Antibody variants against the PH domain of rat KIF1B

The surface covered by this antibody Fv lay on the PH domain of the rat kinesin-like protein KIF1B. It consisted of a loop bearing proline, leucine and small polar residues, together with the neighbouring strands, and it was bordered by a helical stretch.

Target sequence: VVSKKGYLHFKEPLSSNWAKHFVVVRRPYVFIYNSDKDPVERGIINLSTAQVEYSEDQQAMLKTPNTFAVCTKHRGVLLQALNDKDMNDWLYAFNPLLA

Starting design: VH: QVQLVQSGAEVKKPGSSVKVSCKASGYTFTYILFNWVRQAPGQGLEYLGIIQALFGYFNYNEKFKGRVTITADKSTSTAYMELSSLRSEDTAVYYCARDVYLGFPSPTNDFVWGQGTMVTVSS VL: DVVMTQSPLSLPVTLGQPASISCRSSQSLVDVKGNNLLYWFQQRPGQSPRRLIYQASTRDSGVPDRFSGSGSGTDFTLKISRVEAEDVGVYYCMQDFKNPRTFGQGTKLEIK

Backbone model:
Amino acid sequence: VVSKKGYLHFKEPLSSNWAKHFVVVRRPYVFIYNSDKDPVERGIINLSTAQVEYSEDQQAMLKTPNTFAVCTKHRGVLLQALNDKDMNDWLYAFNPLLA
Amino acid sequence: QVQLVQSGAEVKKPGSSVKVSCKASGYTFTYILFNWVRQAPGQGLEYLGIIQALFGYFNYNEKFKGRVTITADKSTSTAYMELSSLRSEDTAVYYCARDVYLGFPSPTNDFVWGQGTMVTVSS
Amino acid sequence: DVVMTQSPLSLPVTLGQPASISCRSSQSLVDVKGNNLLYWFQQRPGQSPRRLIYQASTRDSGVPDRFSGSGSGTDFTLKISRVEAEDVGVYYCMQDFKNPRTFGQGTKLEIK
Repeated sequence: VVSKKGYLHFKEPLSSNWAKHFVVVRRPYVFIYNSDKDPVERGIINLSTAQVEYSEDQQAMLKTPNTFAVCTKHRGVLLQALNDKDMNDWLYAFNPLLA
Repeated sequence: QVQLVQSGAEVKKPGSSVKVSCKASGYTFTYILFNWVRQAPGQGLEYLGIIQALFGYFNYNEKFKGRVTITADKSTSTAYMELSSLRSEDTAVYYCARDVYLGFPSPTNDFVWGQGTMVTVSS
Repeated sequence: DVVMTQSPLSLPVTLGQPASISCRSSQSLVDVKGNNLLYWFQQRPGQSPRRLIYQASTRDSGVPDRFSGSGSGTDFTLKISRVEAEDVGVYYCMQDFKNPRTFGQGTKLEIK
């Protein structure tokens, strides 16, 4: 069952750049595709082993709105939603306790 | 204020290795990127590579592939750069510079440089 | 690698006069958000570099108003409206679009 799908911006791990990927949340998994027409996922996140991190105060201070981090013990990724309304829906899809 | 403090100057013989440390102090940021840059006397800046302190993601400039190793110790906020098979052309000031992986902690967008470490390669 | 080309490489300027430094990249530096991922650094004699401008046009805190950055895509300019004695040094552009990050050759600004 798909909880949410759509595009998110992914922070490149070693530069200031961002990439846009199509994301499908089927808990406990997040499937990451190059586009909504790509039949092959390019990445998978297991939410049962991940922490979702978000702070409105930090976003206001950093001027990077609609961002949240998804971290495991060994890796992490910064994601950005396209707007405020979409941000809350994404947070809920990733972790229902954040809504 | 975040500061970067590098290890002291080194004099090395050709063929040996050097390891330069770079400790970040001040506020701790979750996602620190350590950049390594060098500058030969009278020359421009040359990028060596980068490491993300938290998870160890790294990238090296292809020019130095096989000779450069960049590591980080998250618990001490310290990055290391090791250059092997030293040549006289490697004589330079080696800088570390801190950036933020996620852009979170710095609305001032601090890109902080260490004081530099002079490495002299001579026989 | 993204090649960064600066001009001029040497820039003698009379005090109080404007200075302009060009930086060109071998590919667009515009990210998916529309930001130009280009930095300008200043290195005074005997000192570590310091960042002046990020995202092509935004001044760092504490950088005087006489410094301005402009440009988009592949062509960028750093301007100093009125050069002061403390502006002597070497200026570098750097792209932060893809790894490895790369610098221009540097522009040495000197007072005539």

All structures and outcomes here came from computational prediction, and no affinity was measured. Residues are numbered sequentially along each chain, without an antibody numbering scheme.

At the start, heavy-chain L33, I50 and Y57 gathered around target L14, while heavy-chain F55 rested against target H74, R75 and G76. Light-chain CDR-L3 followed the target loop from L14 to N17, and CDR-L1 reached target H9, W18 and Q80. Each variant was built from and compared with the template, meaning the best design up to that point.

1. Heavy-chain Y57->I + S106->I ranked worse than the starting template. In CDR-H2, Y57 had lain against target P13, L14 and R75 and hydrogen-bonded to the backbone of target G76, whereas S106 in CDR-H3 had only grazed target L62. The variant could not be placed reliably, so its contacts were unknown. Isoleucine offers neither a ring nor a polar group at position 57, which may have mattered, but either mutation could have been responsible.

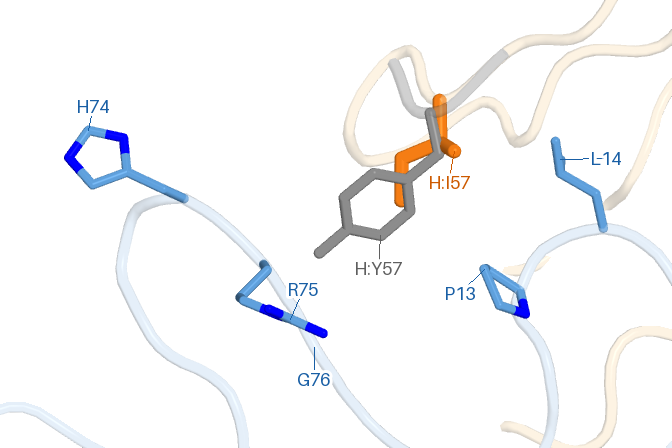
Heavy-chain Y57->I, with the old side chain in gray, the new one in orange, and target P13, L14, H74, R75 and G76 in blue. Dashes in these pictures mark polar contacts in a single prediction; the text goes by what most predictions agree on, which may be fewer bonds.

2. Heavy-chain I50->L + I51->L gave a large predicted loss. Of these CDR-H2 neighbours, I50 had pressed against target L14 and I51 had scarcely reached it. No dependable arrangement emerged for the variant. Leucine is as large as isoleucine but branches farther from the backbone, so shape may have mattered at one or both positions.

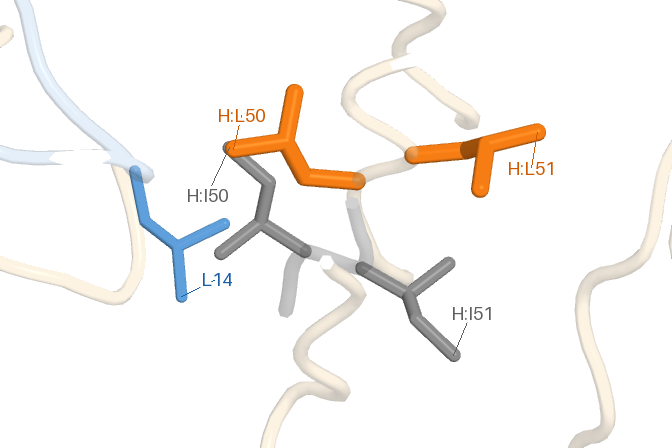
Heavy-chain I50->L + I51->L beside target L14.

3. Light-chain D31->L was far less likely to bind, by the model. This CDR-L1 aspartate had made only marginal contact with target S16, N17 and W18, and the leucine variant had no trustworthy placement. Such faint contacts did not explain so large an effect. Perhaps the aspartate helped shape its own loop, or leucine was ill suited to the polar surroundings.

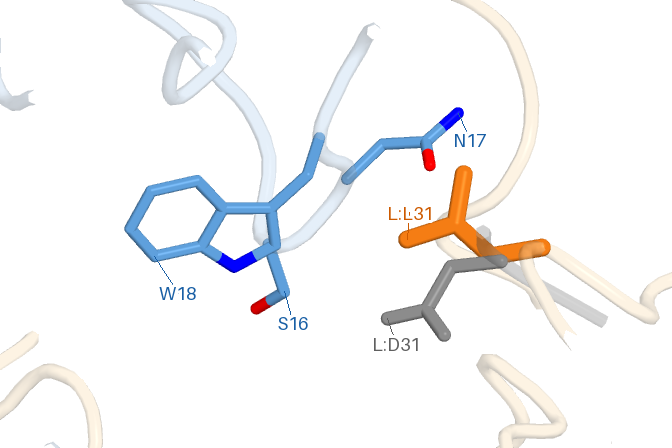
Light-chain D31->L, laid onto the template's pose, near target S16, N17 and W18.

4. Heavy-chain Y31->R + light-chain D31->I ranked far worse. The CDR-H1 tyrosine had brushed target E53, A69 and C71, while the aspartate had bordered target S16 to W18. New contacts could not be assigned. The result agreed with variant 3 in suggesting that light-chain position 31 disfavored hydrophobic side chains, although the arginine may also have contributed.

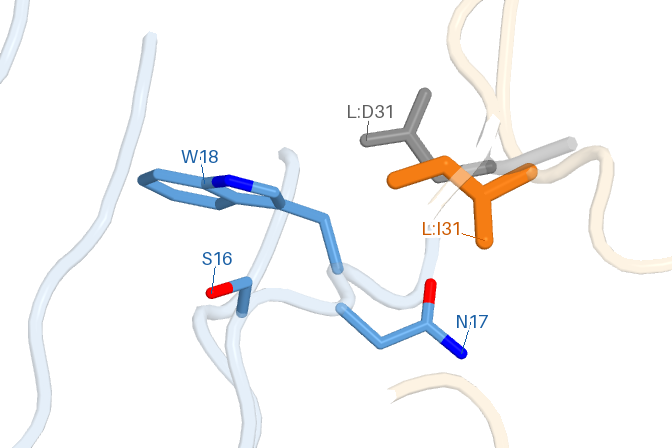
Light-chain D31->I, laid onto the template's pose, near target S16, N17 and W18.

5. Heavy-chain L102->A + light-chain D96->N was predicted to bind more weakly. L102 in CDR-H3 had leaned on target L78. D96 in CDR-L3 had fitted against target S15 and S16, hydrogen-bonding to both the backbone and the side chain of S16. The new complex was too uncertain to interpret. Alanine removes hydrophobic surface, and asparagine trades a charged acceptor for a neutral amide, so either change was a plausible cause.

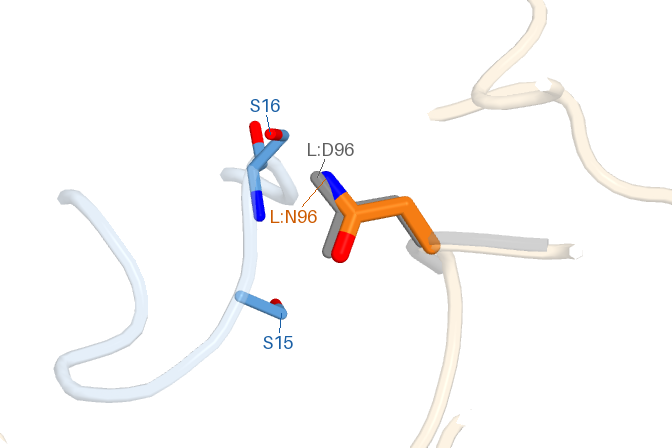
Light-chain D96->N, laid onto the template's pose, with target S15 and S16.

6. Heavy-chain Y57->E + G103->L brought a predicted gain and became the template. E57 kept the contacts with target P13 and L14, gave up the hydrogen bond to target G76, and formed a salt bridge with target R75. In CDR-H3, where G103 had made no lasting contact, L103 settled against target A69 and L78, and its backbone hydrogen-bonded to target Q58. Charge pairing and added hydrophobic burial were both reasonable explanations, but neither mutation was tested alone.

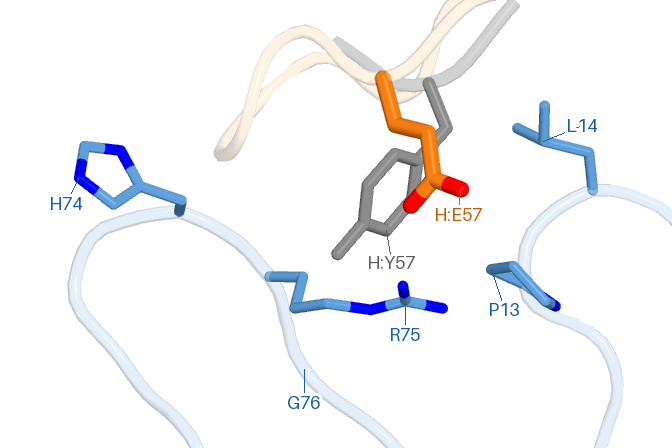
Heavy-chain Y57->E among target P13, L14, H74, R75 and G76.

7. With light-chain L37->H + D96->H, predicted binding was much weaker. L37 in CDR-L1 had covered target S16 and N17, next to the hydrogen bonds between light-chain D96 and target S16. The model found no convincing placement for the variant. Bulky imidazole rings may have crowded this closely fitted stretch of the target loop.

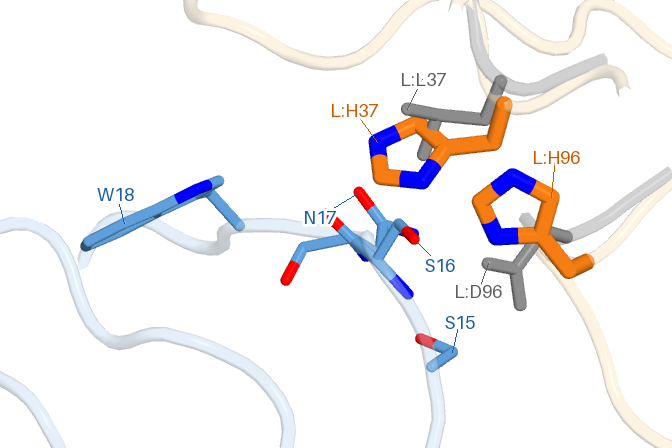
Light-chain L37->H + D96->H, laid onto the template's pose, beside target S15, S16, N17 and W18.

8. Light-chain R101->I ranked worse. The CDR-L3 arginine had skimmed target L14 and S15, and isoleucine made no persistent contact. Nearby, light-chain N99 exchanged its hydrogen bond to the backbone of target L14 for simple packing, and heavy-chain E57 lost touch with that leucine. Heavy-chain F104 did gain contact with target S55. The arginine may therefore have helped indirectly, by organizing the residues around target L14.

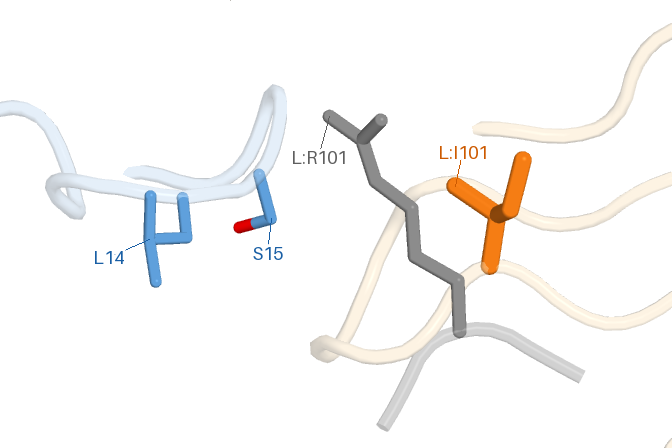
Light-chain R101->I near target L14 and S15.

9. Light-chain F97->Y left the ranking essentially unchanged, and the template kept phenylalanine. Both rings lay against target N17, and both residues hydrogen-bonded to it through their backbone. Light-chain D96 lost a contact with target S15 at no evident cost. The added hydroxyl apparently found nothing useful to do.

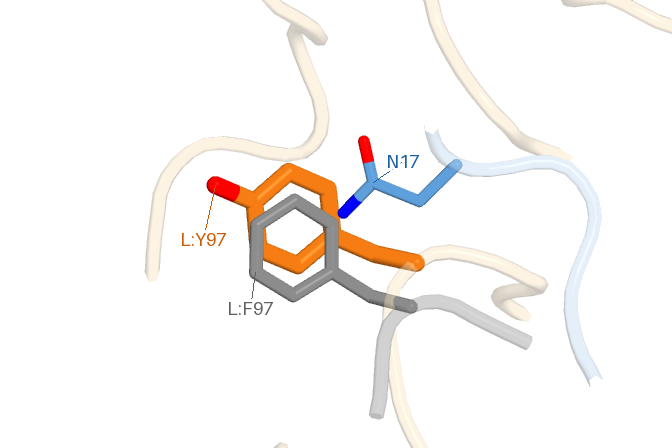
Light-chain F97->Y next to target N17.

10. Heavy-chain D99->Q + light-chain K33->N was predicted to bind more tightly, and both mutations were carried forward. D99 in CDR-H3 had lacked a steady target partner, and Q99 only just reached target S16. In CDR-L1, N33 preserved the lysine's hydrogen bond to target Q80 but rested on target T64 instead of W18. The antibody also shifted: heavy-chain Y31, L103 and P107 gained packing with target G76, Q58 and D57, respectively, while heavy-chain Y101 left target P13. The benefit may have come from this repositioning and could not be assigned to either mutation.

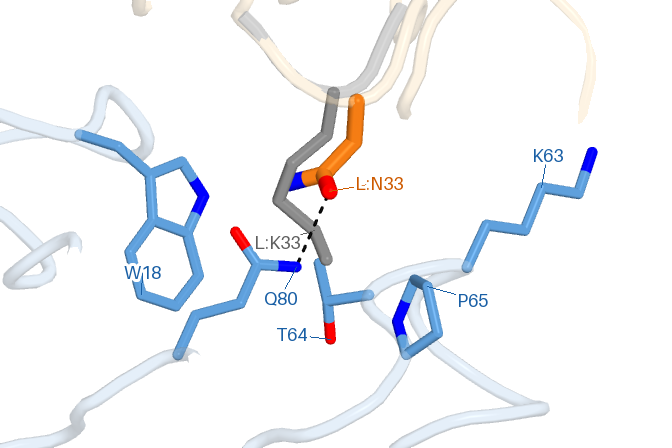
Light-chain K33->N, with the earlier binder laid onto the variant's pose, near target W18, K63, T64, P65 and Q80.

11. Heavy-chain Y31->G + Y101->P was much less likely to bind, by the model. Y31 had lain across target C71 and G76, while Y101 in CDR-H3 had met target K11 and hydrogen-bonded to target S16. The variant's position on the target remained unresolved. Both aromatic rings were gone, and glycine and proline may also have altered the loops' backbones.

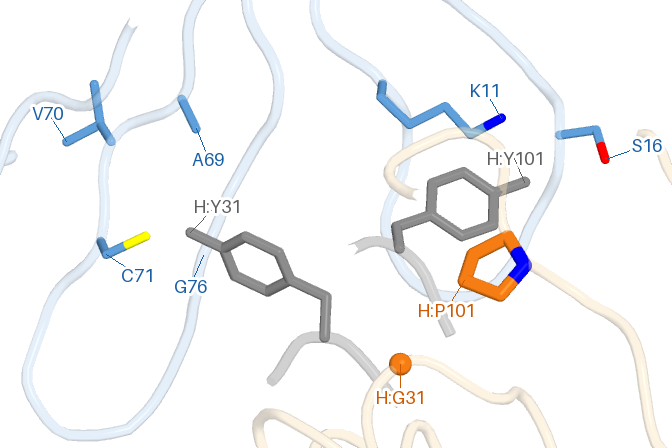
Heavy-chain Y31->G + Y101->P with target K11, S16, C71 and G76.

12. Heavy-chain P107->G ranked better and was adopted as the template. The CDR-H3 proline had sat against target D57 and Q58, whereas glycine merely grazed target M61. Elsewhere, light-chain R101 gained a hydrogen bond to the backbone of target L14, and light-chain D96 lost contact with target S15. Since position 107 itself now touched less, the gain may have arisen from freeing the backbone of proline's constraint.

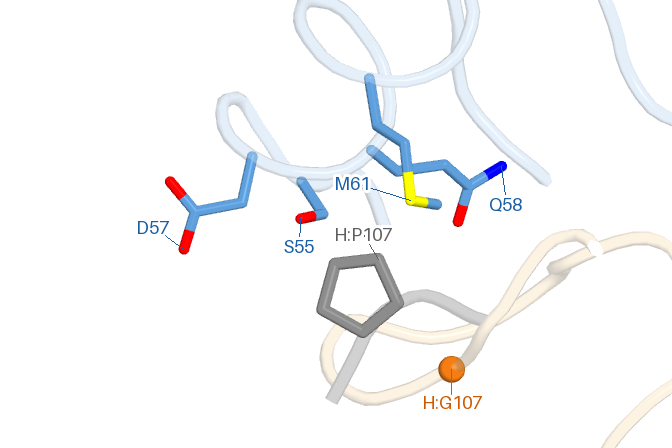
Heavy-chain P107->G near target S55, D57, Q58 and M61.

13. Heavy-chain P105->N produced a predicted loss. The proline had made glancing contact with target S55, and asparagine held no steady contact. The backbone of heavy-chain G107 gained a hydrogen bond to target Q58, but the bond from light-chain R101 to target L14 disappeared. This proline may have supported a useful CDR-H3 shape, unlike the one at position 107.

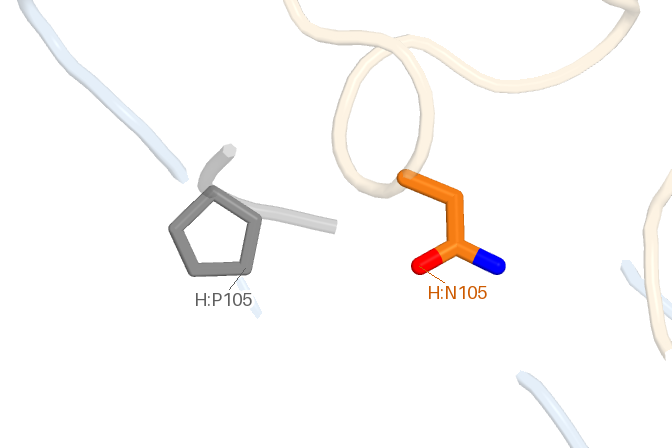
Heavy-chain P105->N, with the earlier binder laid onto the variant's pose and no target residue near enough to be drawn.

14. Heavy-chain Q52->K + L102->P ranked far below the template. Q52 in CDR-H2 had lightly touched target P13 and L14, and L102 by then only brushed target Q58 and L78. The variant yielded no reliable geometry, and those slight contacts did not account for the drop. Proline may have distorted CDR-H3, or lysine may have placed an unwelcome charge beside a hydrophobic patch.

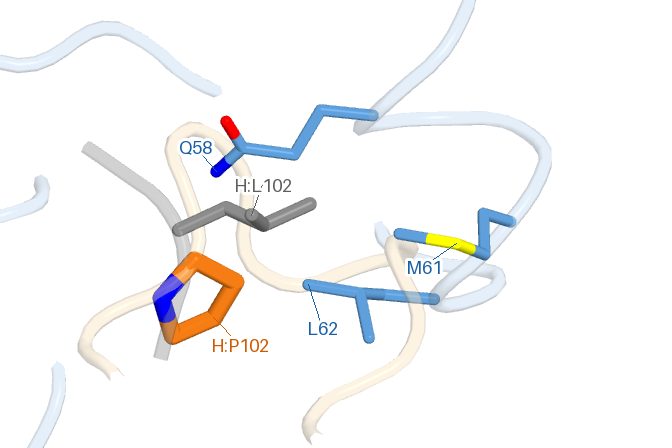
Heavy-chain L102->P, laid onto the template's pose, near target Q58, M61 and L62.

15. For heavy-chain E57->A + light-chain D96->L, the predicted loss was large. E57 had rested on target P13 and L14, and D96 had still held target S16 through hydrogen bonds. The new interface could not be modelled with confidence. Alanine has little reach and leucine's side chain cannot hydrogen-bond, so the hold on the target loop probably suffered at one or both sites.

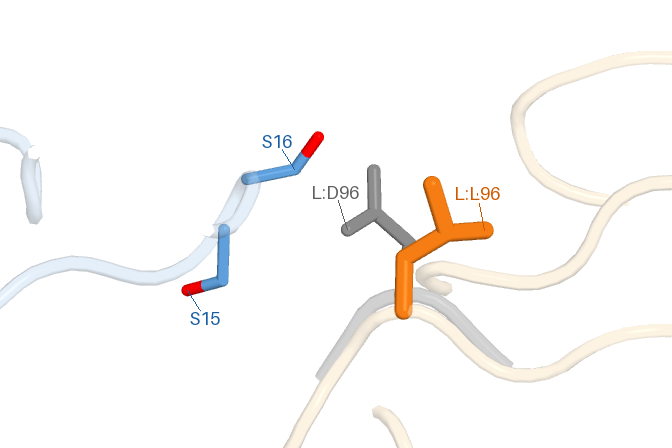
Light-chain D96->L, laid onto the template's pose, with target S15 and S16.

16. Heavy-chain F55->Y + light-chain L37->V was predicted to bind more weakly. Y55 added hydrogen bonds to the target backbone at H74, R75 and G76, but no longer packed against G76. The shorter V37 retained target S16 and lost N17, while heavy-chain F104 gained contacts with target Y54, S55 and Q58. The lost packing may have outweighed these additions, or the hydroxyl's new bonds may not have repaid the cost of removing it from water.

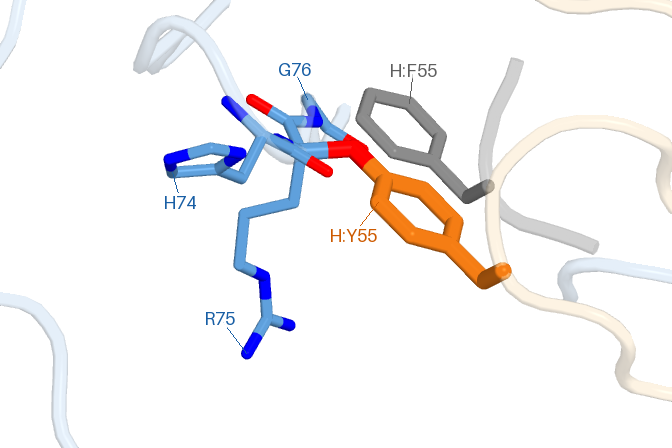
Heavy-chain F55->Y beside target H74, R75 and G76.

The best design overall was variant 12, which carried heavy-chain Y57->E + D99->Q + G103->L + P107->G and light-chain K33->N. It ranked far better than the start, and its interface was predicted with moderate confidence.

Final design: VH: QVQLVQSGAEVKKPGSSVKVSCKASGYTFTYILFNWVRQAPGQGLEYLGIIQALFGEFNYNEKFKGRVTITADKSTSTAYMELSSLRSEDTAVYYCARQVYLLFPSGTNDFVWGQGTMVTVSS VL: DVVMTQSPLSLPVTLGQPASISCRSSQSLVDVNGNNLLYWFQQRPGQSPRRLIYQASTRDSGVPDRFSGSGSGTDFTLKISRVEAEDVGVYYCMQDFKNPRTFGQGTKLEIK

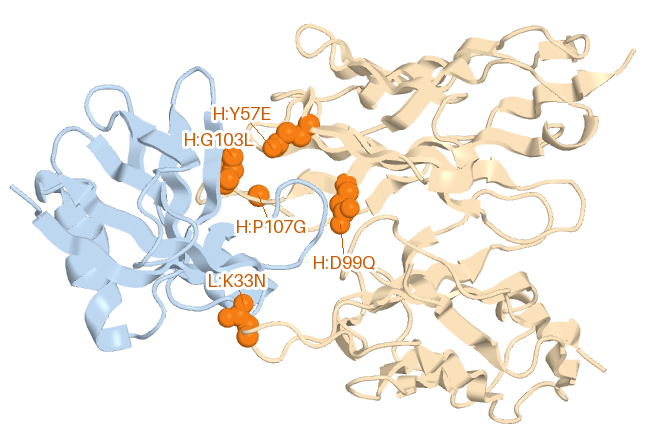
The whole final complex, with the target in pale blue, the binder in pale orange and the side chains that differ from the start as orange spheres.

The predictions favored a binder that met the target's P13 to N17 loop with two kinds of chemistry. Hydrophobic heavy-chain L33 and I50, joined by E57, surrounded target L14. Polar side chains supplied the hydrogen bonds: light-chain N99 and R101 to the backbone of target L14, and light-chain D96 and heavy-chain Y101 to target S16. Light-chain L37 and an aromatic residue at light-chain position 97, either F or Y, covered target N17.

Beyond that loop, the favored design set hydrophobic heavy-chain F55 against target H74 to G76, L103 against target A69, and F104 against target E53 and C71. Neutral polar light-chain residues bonded along the edge, N33 to target Q80, and N35, Q55 and T58 to the target's L62 and K63 stretch. The salt bridge from heavy-chain E57 to target R75 did not persist in the final model. In heavy-chain CDR-H3, the predictions preferred proline at 105 and glycine at 107.

The clearest changes to avoid, by the model, were hydrophobic replacements for light-chain D31 or R101 and asparagine in place of heavy-chain P105, although each original residue had only grazed the target when tested. Every variant that replaced light-chain D96 or L37, or heavy-chain Y31 or L102, also ranked lower, as did those altering heavy-chain I50, F55 or Y101. Those changes always came in pairs, so they argued for keeping these residues without showing what each was worth alone.